Side-chain substitutions in a minibinder against a bacterial helix-turn-helix protein

The target is a bacterial helix-turn-helix domain-containing protein: MAPRFLTLADVTEELNISAAQAYALVRSGDLPAIQVGGRGQWRVEATELEGYIQRLYQQTRTRIDAGDFEG

The starting minibinder, the first parent, is: SDAELQKAMDEFFEAREEGKSKAVIRAARKRFLKLLAKDKNSTVKRDGNVFTLTVTIGDLVFVMRLTRNPKEPDFLDVDILGQKPAPKKQ

All structures and binding outcomes described here are computed, not measured.

The first candidate changes Asp10 to Asn in helix 1, Phe62 to Ile in strand 3 and Asp79 to Ile in strand 4. On the target, Asp10 hydrogen-bonds to the Ala20 backbone, Phe62 contacts Ala20 and Gln21, and Asp79 binds Tyr23 and Arg27. The variant shows far poorer predicted binding. It cannot be placed reliably, perhaps partly because the Arg27 salt bridge is impossible.

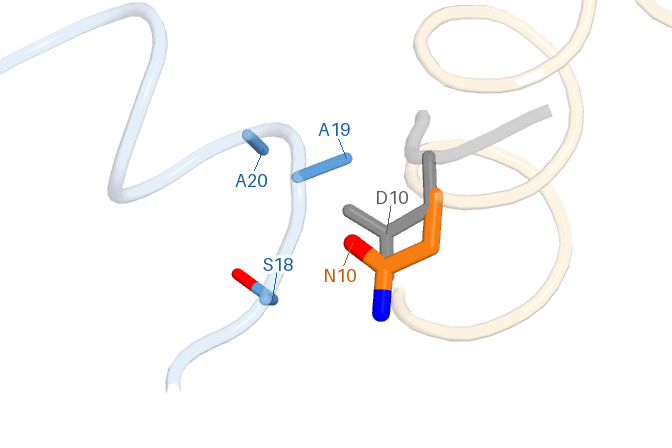
Asp10 to Asn, with the old side chain gray, the new one orange and target Ser18, Ala19 and Ala20 blue. Each close-up shows one of several predicted models, with close polar atoms joined by dashes; the text follows the consensus of the predictions, so the two can differ.

Within helix 1, the next candidate changes Phe13 to Val, Glu14 to Asp and Glu17 to Ile. The originals meet target Tyr23, Ala19 and the Gln41 to Arg43 stretch, respectively. This leaves a much weaker predicted binder. No dependable pose emerges; all three replacements are relatively poor helix formers.

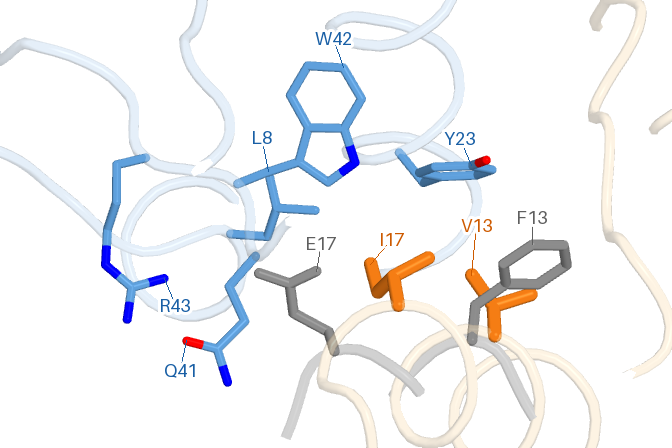
Glu17 to Ile and Phe13 to Val, with target Tyr23, Trp42 and Arg43.

Glu18 to Leu, Gly19 to Asn and Lys20 to Arg alter the end of helix 1 and the following loop, where each original grazes target Arg39. Adding them should make binding far weaker. The placement is uncertain, and the turn may need glycine's flexibility.

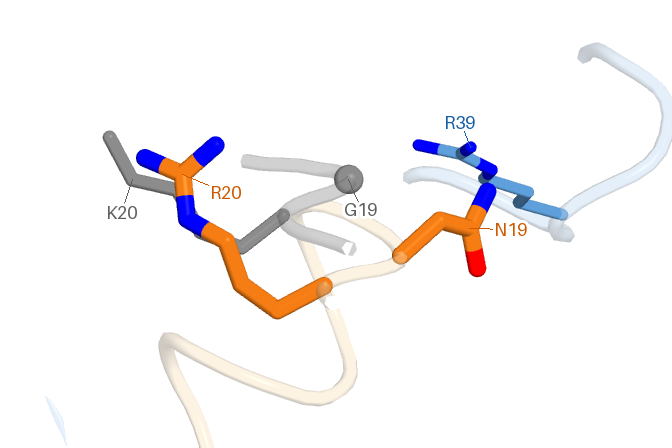
Gly19 to Asn and Lys20 to Arg, laid onto the parent's pose beside target Arg39.

Phe13 to Ser replaces the ring against target Tyr23, while Arg65 to His, in strand 3, removes a like charge near target Arg27. The variant shows much poorer modelled binding. Its position is unresolved, and losing the aromatic contact plausibly outweighs any relief of repulsion.

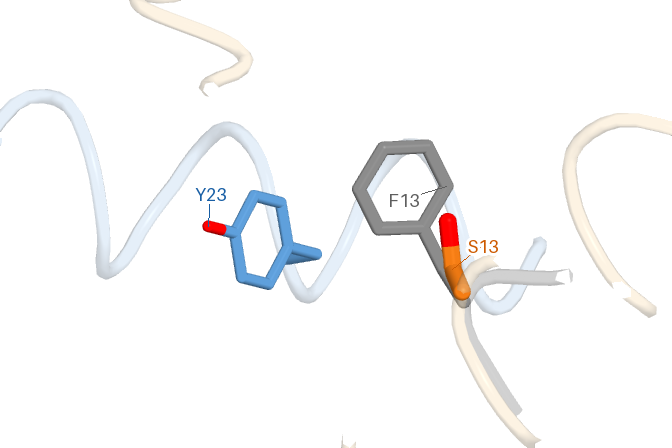
Phe13 to Ser, laid onto the parent's pose beside target Tyr23.

Another candidate combines Arg16 to Glu, Lys20 to Thr and Leu60 to Arg. Arg16, in helix 1, hydrogen-bonds to target Tyr23, Lys20 skims Arg39, and Leu60, in strand 3, rests against Gln21. The result is a far weaker predicted binder. Without a credible pose, the cause remains open.

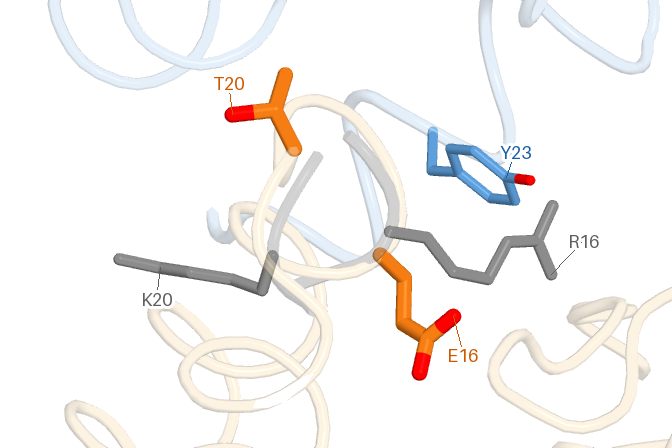
Arg16 to Glu and Lys20 to Thr, with target Tyr23.

Arg16 to Lys and Glu17 to Gly replace the hydrogen-bond partner of target Tyr23 and a glutamate that contacts target Leu8, Gln41 and Trp42 and pairs with Arg43. Adding them should make binding tighter, and this candidate becomes the parent. Lys16 lies against Tyr23, and Gly17 forms a backbone-to-backbone hydrogen bond with Trp42. Binder Gln83 gains a bond to the target's Gln21 backbone, while Glu14 and Asp79 loosen their contacts. Glycine probably lets the main chains approach closely, though neither substitution is tested alone.

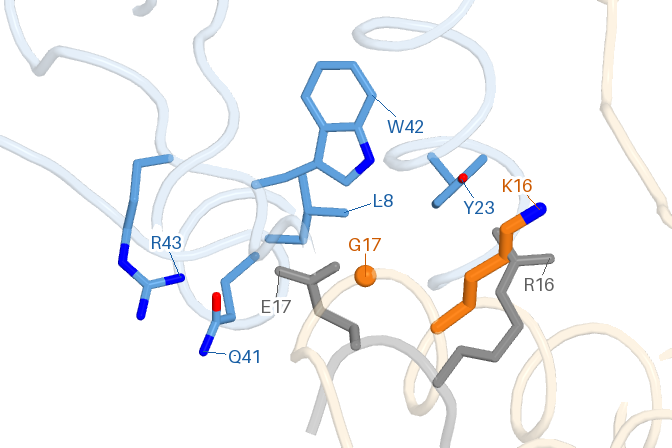
Glu17 to Gly and Arg16 to Lys, with target Leu8, Tyr23, Gln41, Trp42 and Arg43.

Gly19 to Phe enlarges a loop residue bordering target Arg39 and Gln41, and Arg65 to Lys retains the charge near Arg27. The variant shows far poorer predicted binding. No trustworthy complex results; as with Asn19, the turn may resist a side chain.

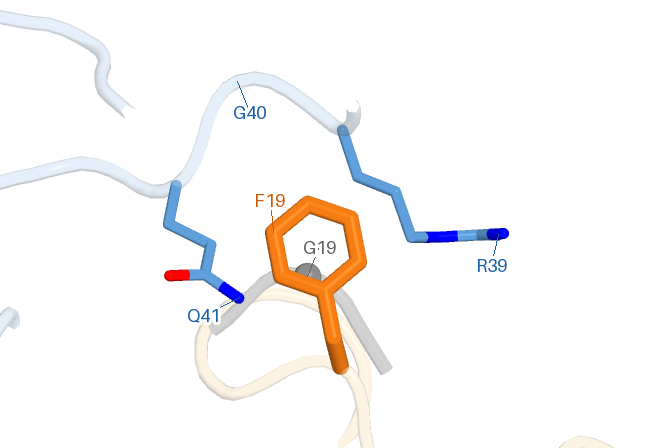
Gly19 to Phe, with target Arg39, Gly40 and Gln41.

The following candidate changes Lys22 to Asp in helix 2, Leu60 to Ile, and Ile80 to Leu in strand 4. Lys22 brushes target Arg39, Leu60 meets Gln21, and Ile80 covers Ala20 and Ala24. These substitutions leave a stronger predicted binder, which becomes the parent. Asp22 forms a salt bridge with Arg39, Ile60 keeps Gln21, and Leu80 also reaches Tyr23. Charge complementarity and fuller hydrophobic coverage may both contribute.

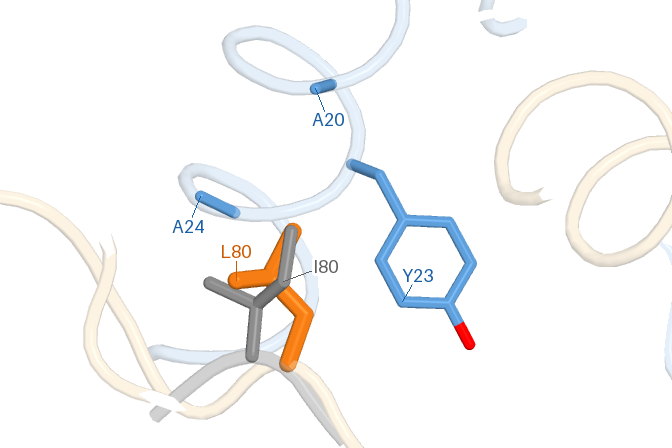
Ile80 to Leu, with target Ala20, Tyr23 and Ala24.

Asp10 to Glu lengthens the residue bonded to the target's Ala20 backbone. It accompanies Leu81 to Phe, in strand 4 near target Arg27 and Ser28, and Lys88 to Ala, in a loop paired with target Glu70. Adding these should make binding much weaker. Glu10 bonds instead to Ser18 and Ala19, Phe81 and Ala88 hold no stable contact, and Gln83 loses its hydrogen bond. The longer acid may shift the binder unfavorably.

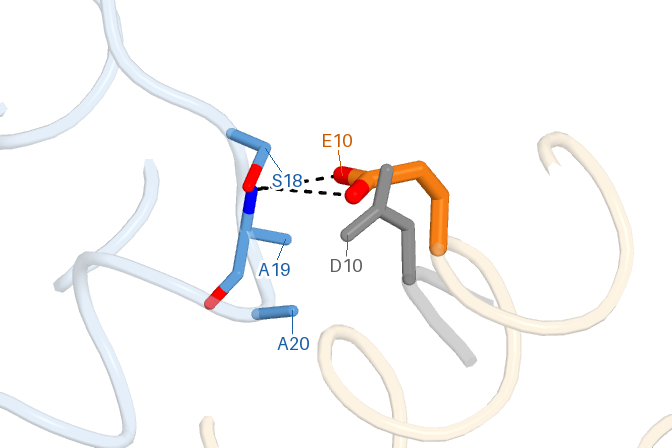
Asp10 to Glu, with target Ser18, Ala19 and Ala20.

Asp10 to Glu recurs with Gln6 to Met, in helix 1 at the fringe of target Ser18, and Leu80 to Asn, over target Ala20, Tyr23 and Ala24. The variant shows far poorer computed binding. Met6 stays peripheral, Glu10 again bonds to Ala19, and Asn80 disengages as surrounding contacts rearrange. An amide probably suits this nonpolar patch badly.

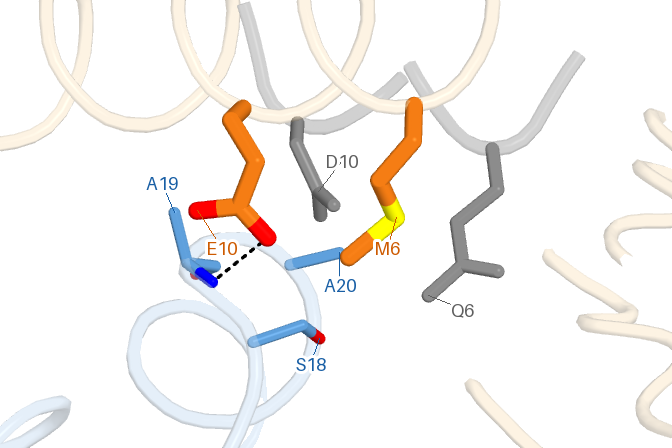
Asp10 to Glu and Gln6 to Met, with target Ser18, Ala19 and Ala20.

Asp10 to Ser and Asp79 to Gln neutralize the acids that bind the target's Ala20 backbone and Arg27. This leaves a much weaker predicted binder. Both replacements make only glancing contact, suggesting that at least one carboxylate is an anchor.

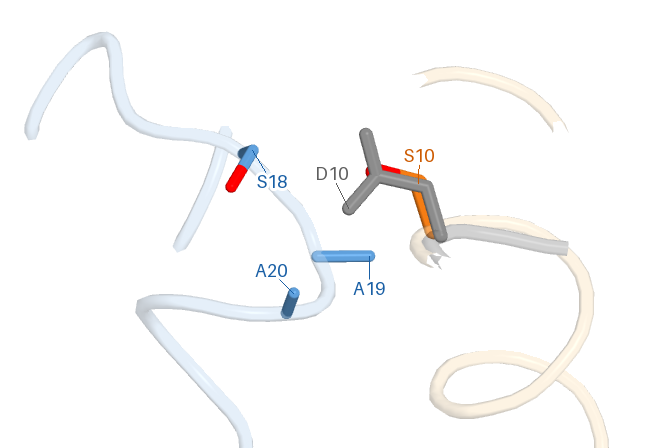
Asp10 to Ser, with target Ser18, Ala19 and Ala20.

Next come Lys16 to Arg, beside target Tyr23, Phe62 to Trp, against Ala20 and Gln21, and Gln83 to Leu, in strand 4 against Gln21 and Ala24. Adding them should make binding far weaker. Arg16 hydrogen-bonds to Tyr23 and the others keep their neighbors, but Leu83 cannot supply glutamine's bond to the Gln21 backbone, a plausible cost.

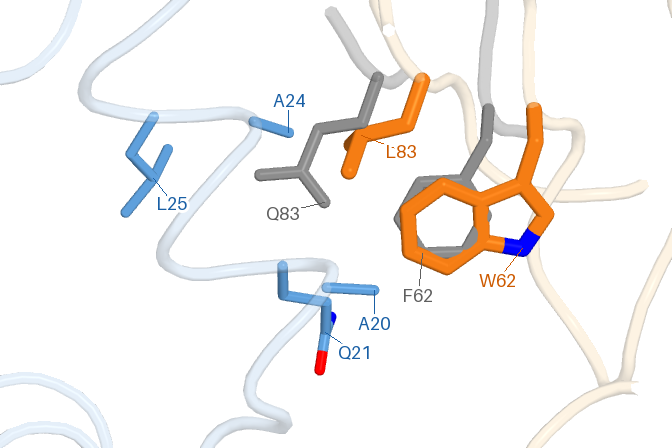
Gln83 to Leu and Phe62 to Trp, with target Ala20, Gln21 and Ala24.

Gln83 to Leu is then combined with Lys20 to Glu and Asp79 to Glu. In the parent, the Lys20 backbone bonds to target Arg39 and Asp79 pairs with Arg27. The variant shows much poorer predicted binding. Both glutamates merely brush their arginines, and Leu83 again lacks the hydrogen bond. Geometry appears to matter as well as charge.

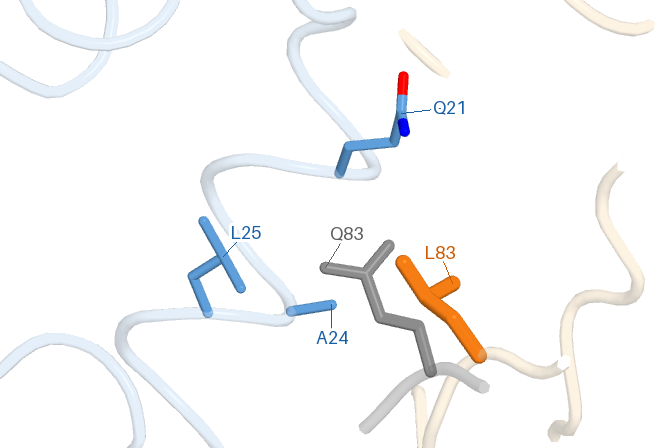
Gln83 to Leu, with target Gln21, Ala24 and Leu25.

Gly17 to Leu, Lys20 to Trp and Asp79 to Trp enlarge the partners of target Trp42, Arg39 and Arg27, respectively. They leave a far weaker predicted binder. No convincing arrangement is found, and the added bulk may obstruct these close polar contacts.

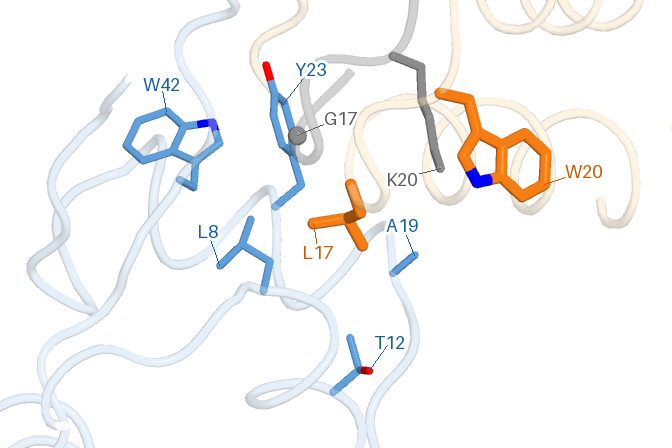
Gly17 to Leu and Lys20 to Trp, with target Leu8, Tyr23 and Trp42.

Asp22 to Tyr and Ile60 to Gln replace the partners of target Arg39 and Gln21, while Gly82 to Lys alters strand 4 near target Ala24 and Ser28. Adding these should make binding much weaker. Tyr22 and Gln60 disengage, Phe62 loses its contacts and Gln83 its hydrogen bond, and Lys82 remains marginal. The lost salt bridge and nonpolar contacts are the likely causes.

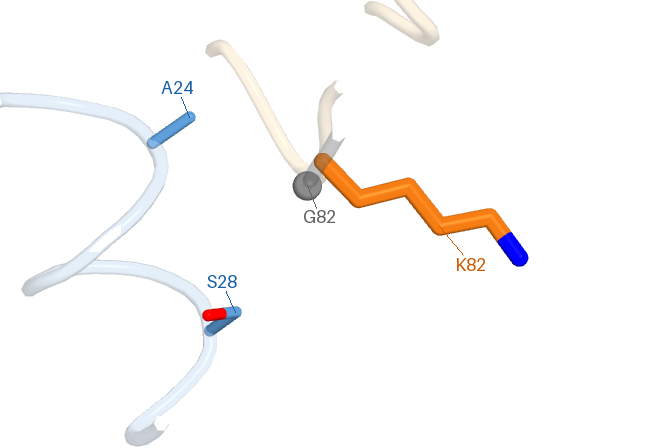
Gly82 to Lys, with target Ala24 and Ser28.

A further candidate carries Lys16 to Arg, Leu81 to Tyr and Gln83 to His, at sites facing target Tyr23, Arg27 and Gln21, respectively. The variant shows far poorer modelled binding. Arg16 stays against Tyr23, which Asp79 re-engages, and Tyr81 only skims Ser28. His83 meets Ala24 and Leu25 but abandons Gln21, again suggesting that glutamine's hydrogen bond matters.

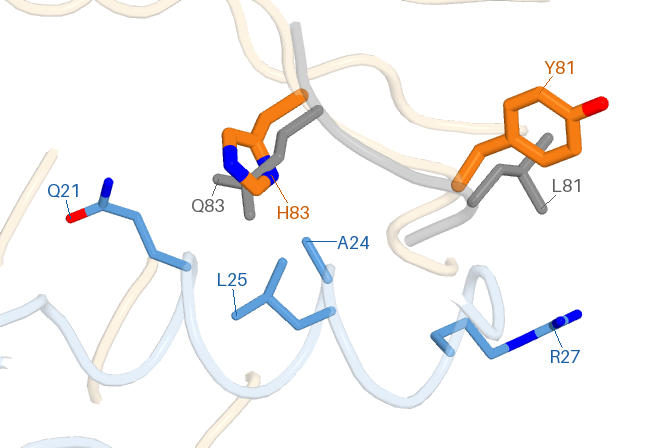
Gln83 to His and Leu81 to Tyr, with target Gln21, Ala24, Leu25 and Arg27.

Lys20 to Ala trims the residue whose backbone binds target Arg39, and Gly82 to Ser adds a hydroxyl near target Ala24 and Ser28. The pair leaves a weaker predicted binder. The backbone bond survives and Ser82 stays peripheral, so the contacts do not explain the decline.

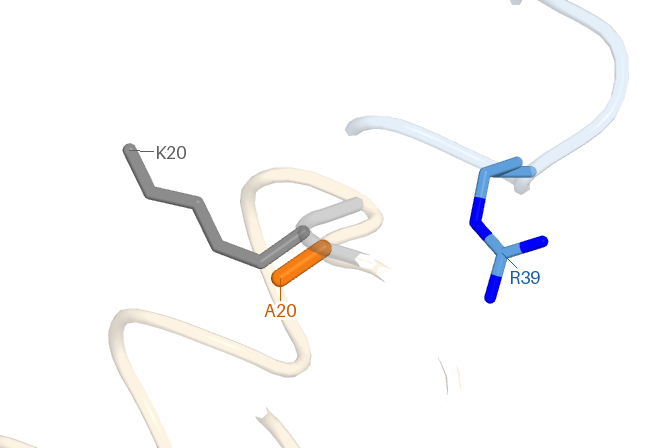
Lys20 to Ala, with target Arg39.

Glu18 to Ile changes a residue in light contact with target Ala9 and Gln41, and Asp22 to Asn neutralizes the partner of Arg39. Adding both should make binding far weaker. Ile18 gains little and Asn22 loses contact. Since asparagine resembles aspartate in size, the missing charge is a likely factor.

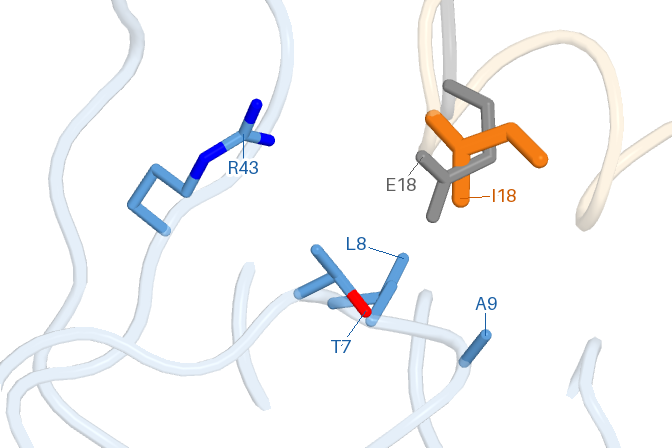
Glu18 to Ile, with target Leu8, Ala9 and Arg43.

Glu14 to Leu is combined with Phe32 to Leu, in helix 2, and Gly82 to Lys. Glu14 now only grazes target Ala19, Phe32 has no stable target contact, and Gly82 borders Ala24 and Ser28. The variant shows better predicted binding and becomes the parent. Leu14 settles against target Leu8, Ala9 and Ala19, while binder Asp10, Glu18 and Asp79 gain hydrogen bonds to Ala19, Ala9 and Tyr23, respectively. Leu32 and Lys82 add no firm contact, so covering this hydrophobic patch is the likeliest explanation, although it is not isolated.

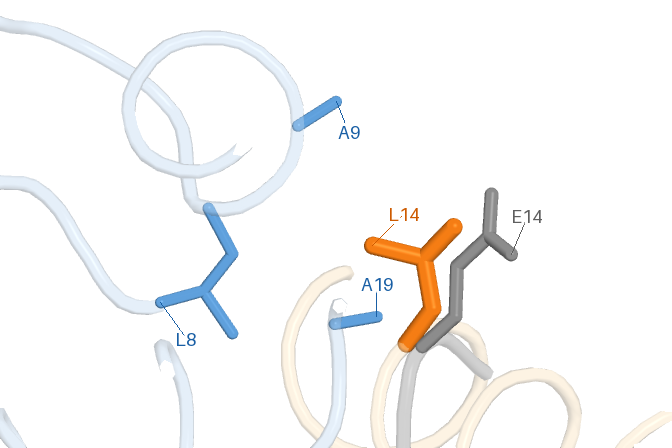
Glu14 to Leu, with target Leu8, Ala9 and Ala19.

This candidate is the best overall, with a confidently modelled interface and far better predicted binding than the start. It carries Leu14, Lys16, Gly17, Asp22, Leu32, Ile60, Leu80 and Lys82: SDAELQKAMDEFFLAKGEGKSDAVIRAARKRLLKLLAKDKNSTVKRDGNVFTLTVTIGDIVFVMRLTRNPKEPDFLDVDLLKQKPAPKKQ

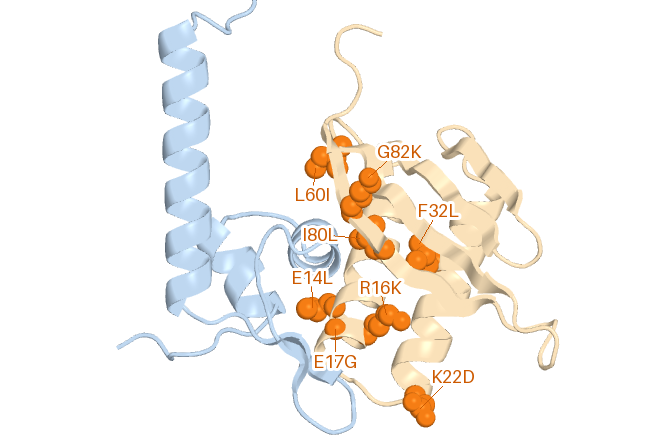
The final complex, with the target pale blue, the binder pale orange and side chains that differ from the start as orange spheres.

Because every candidate combines substitutions, preferences at single positions remain inferences. The predictions favor nonpolar cover for the target's helices: Leu14 over Leu8, Ala9 and Ala19, Phe13 against Tyr23, and Met9, Ile60, Phe62 and Leu80 across the surface from Ala20 to Ala24. Lys16 accompanies Phe13 at Tyr23. Glycine is favored at binder positions 17 and 19, where the main chain bonds to target Trp42 and Arg39.

Among polar contacts, the predictions favor aspartate at binder position 10 for the target's Ala19 and Ala20 backbone, at 22 for Arg39 and at 79 for Arg27 and Tyr23, with glutamine at 83 for the Gln21 backbone. They disfavor neutralizing these aspartates, lengthening those at 10 and 79, adding bulk around the glycine-containing turn, and placing polar side chains at 13, 60 or 80.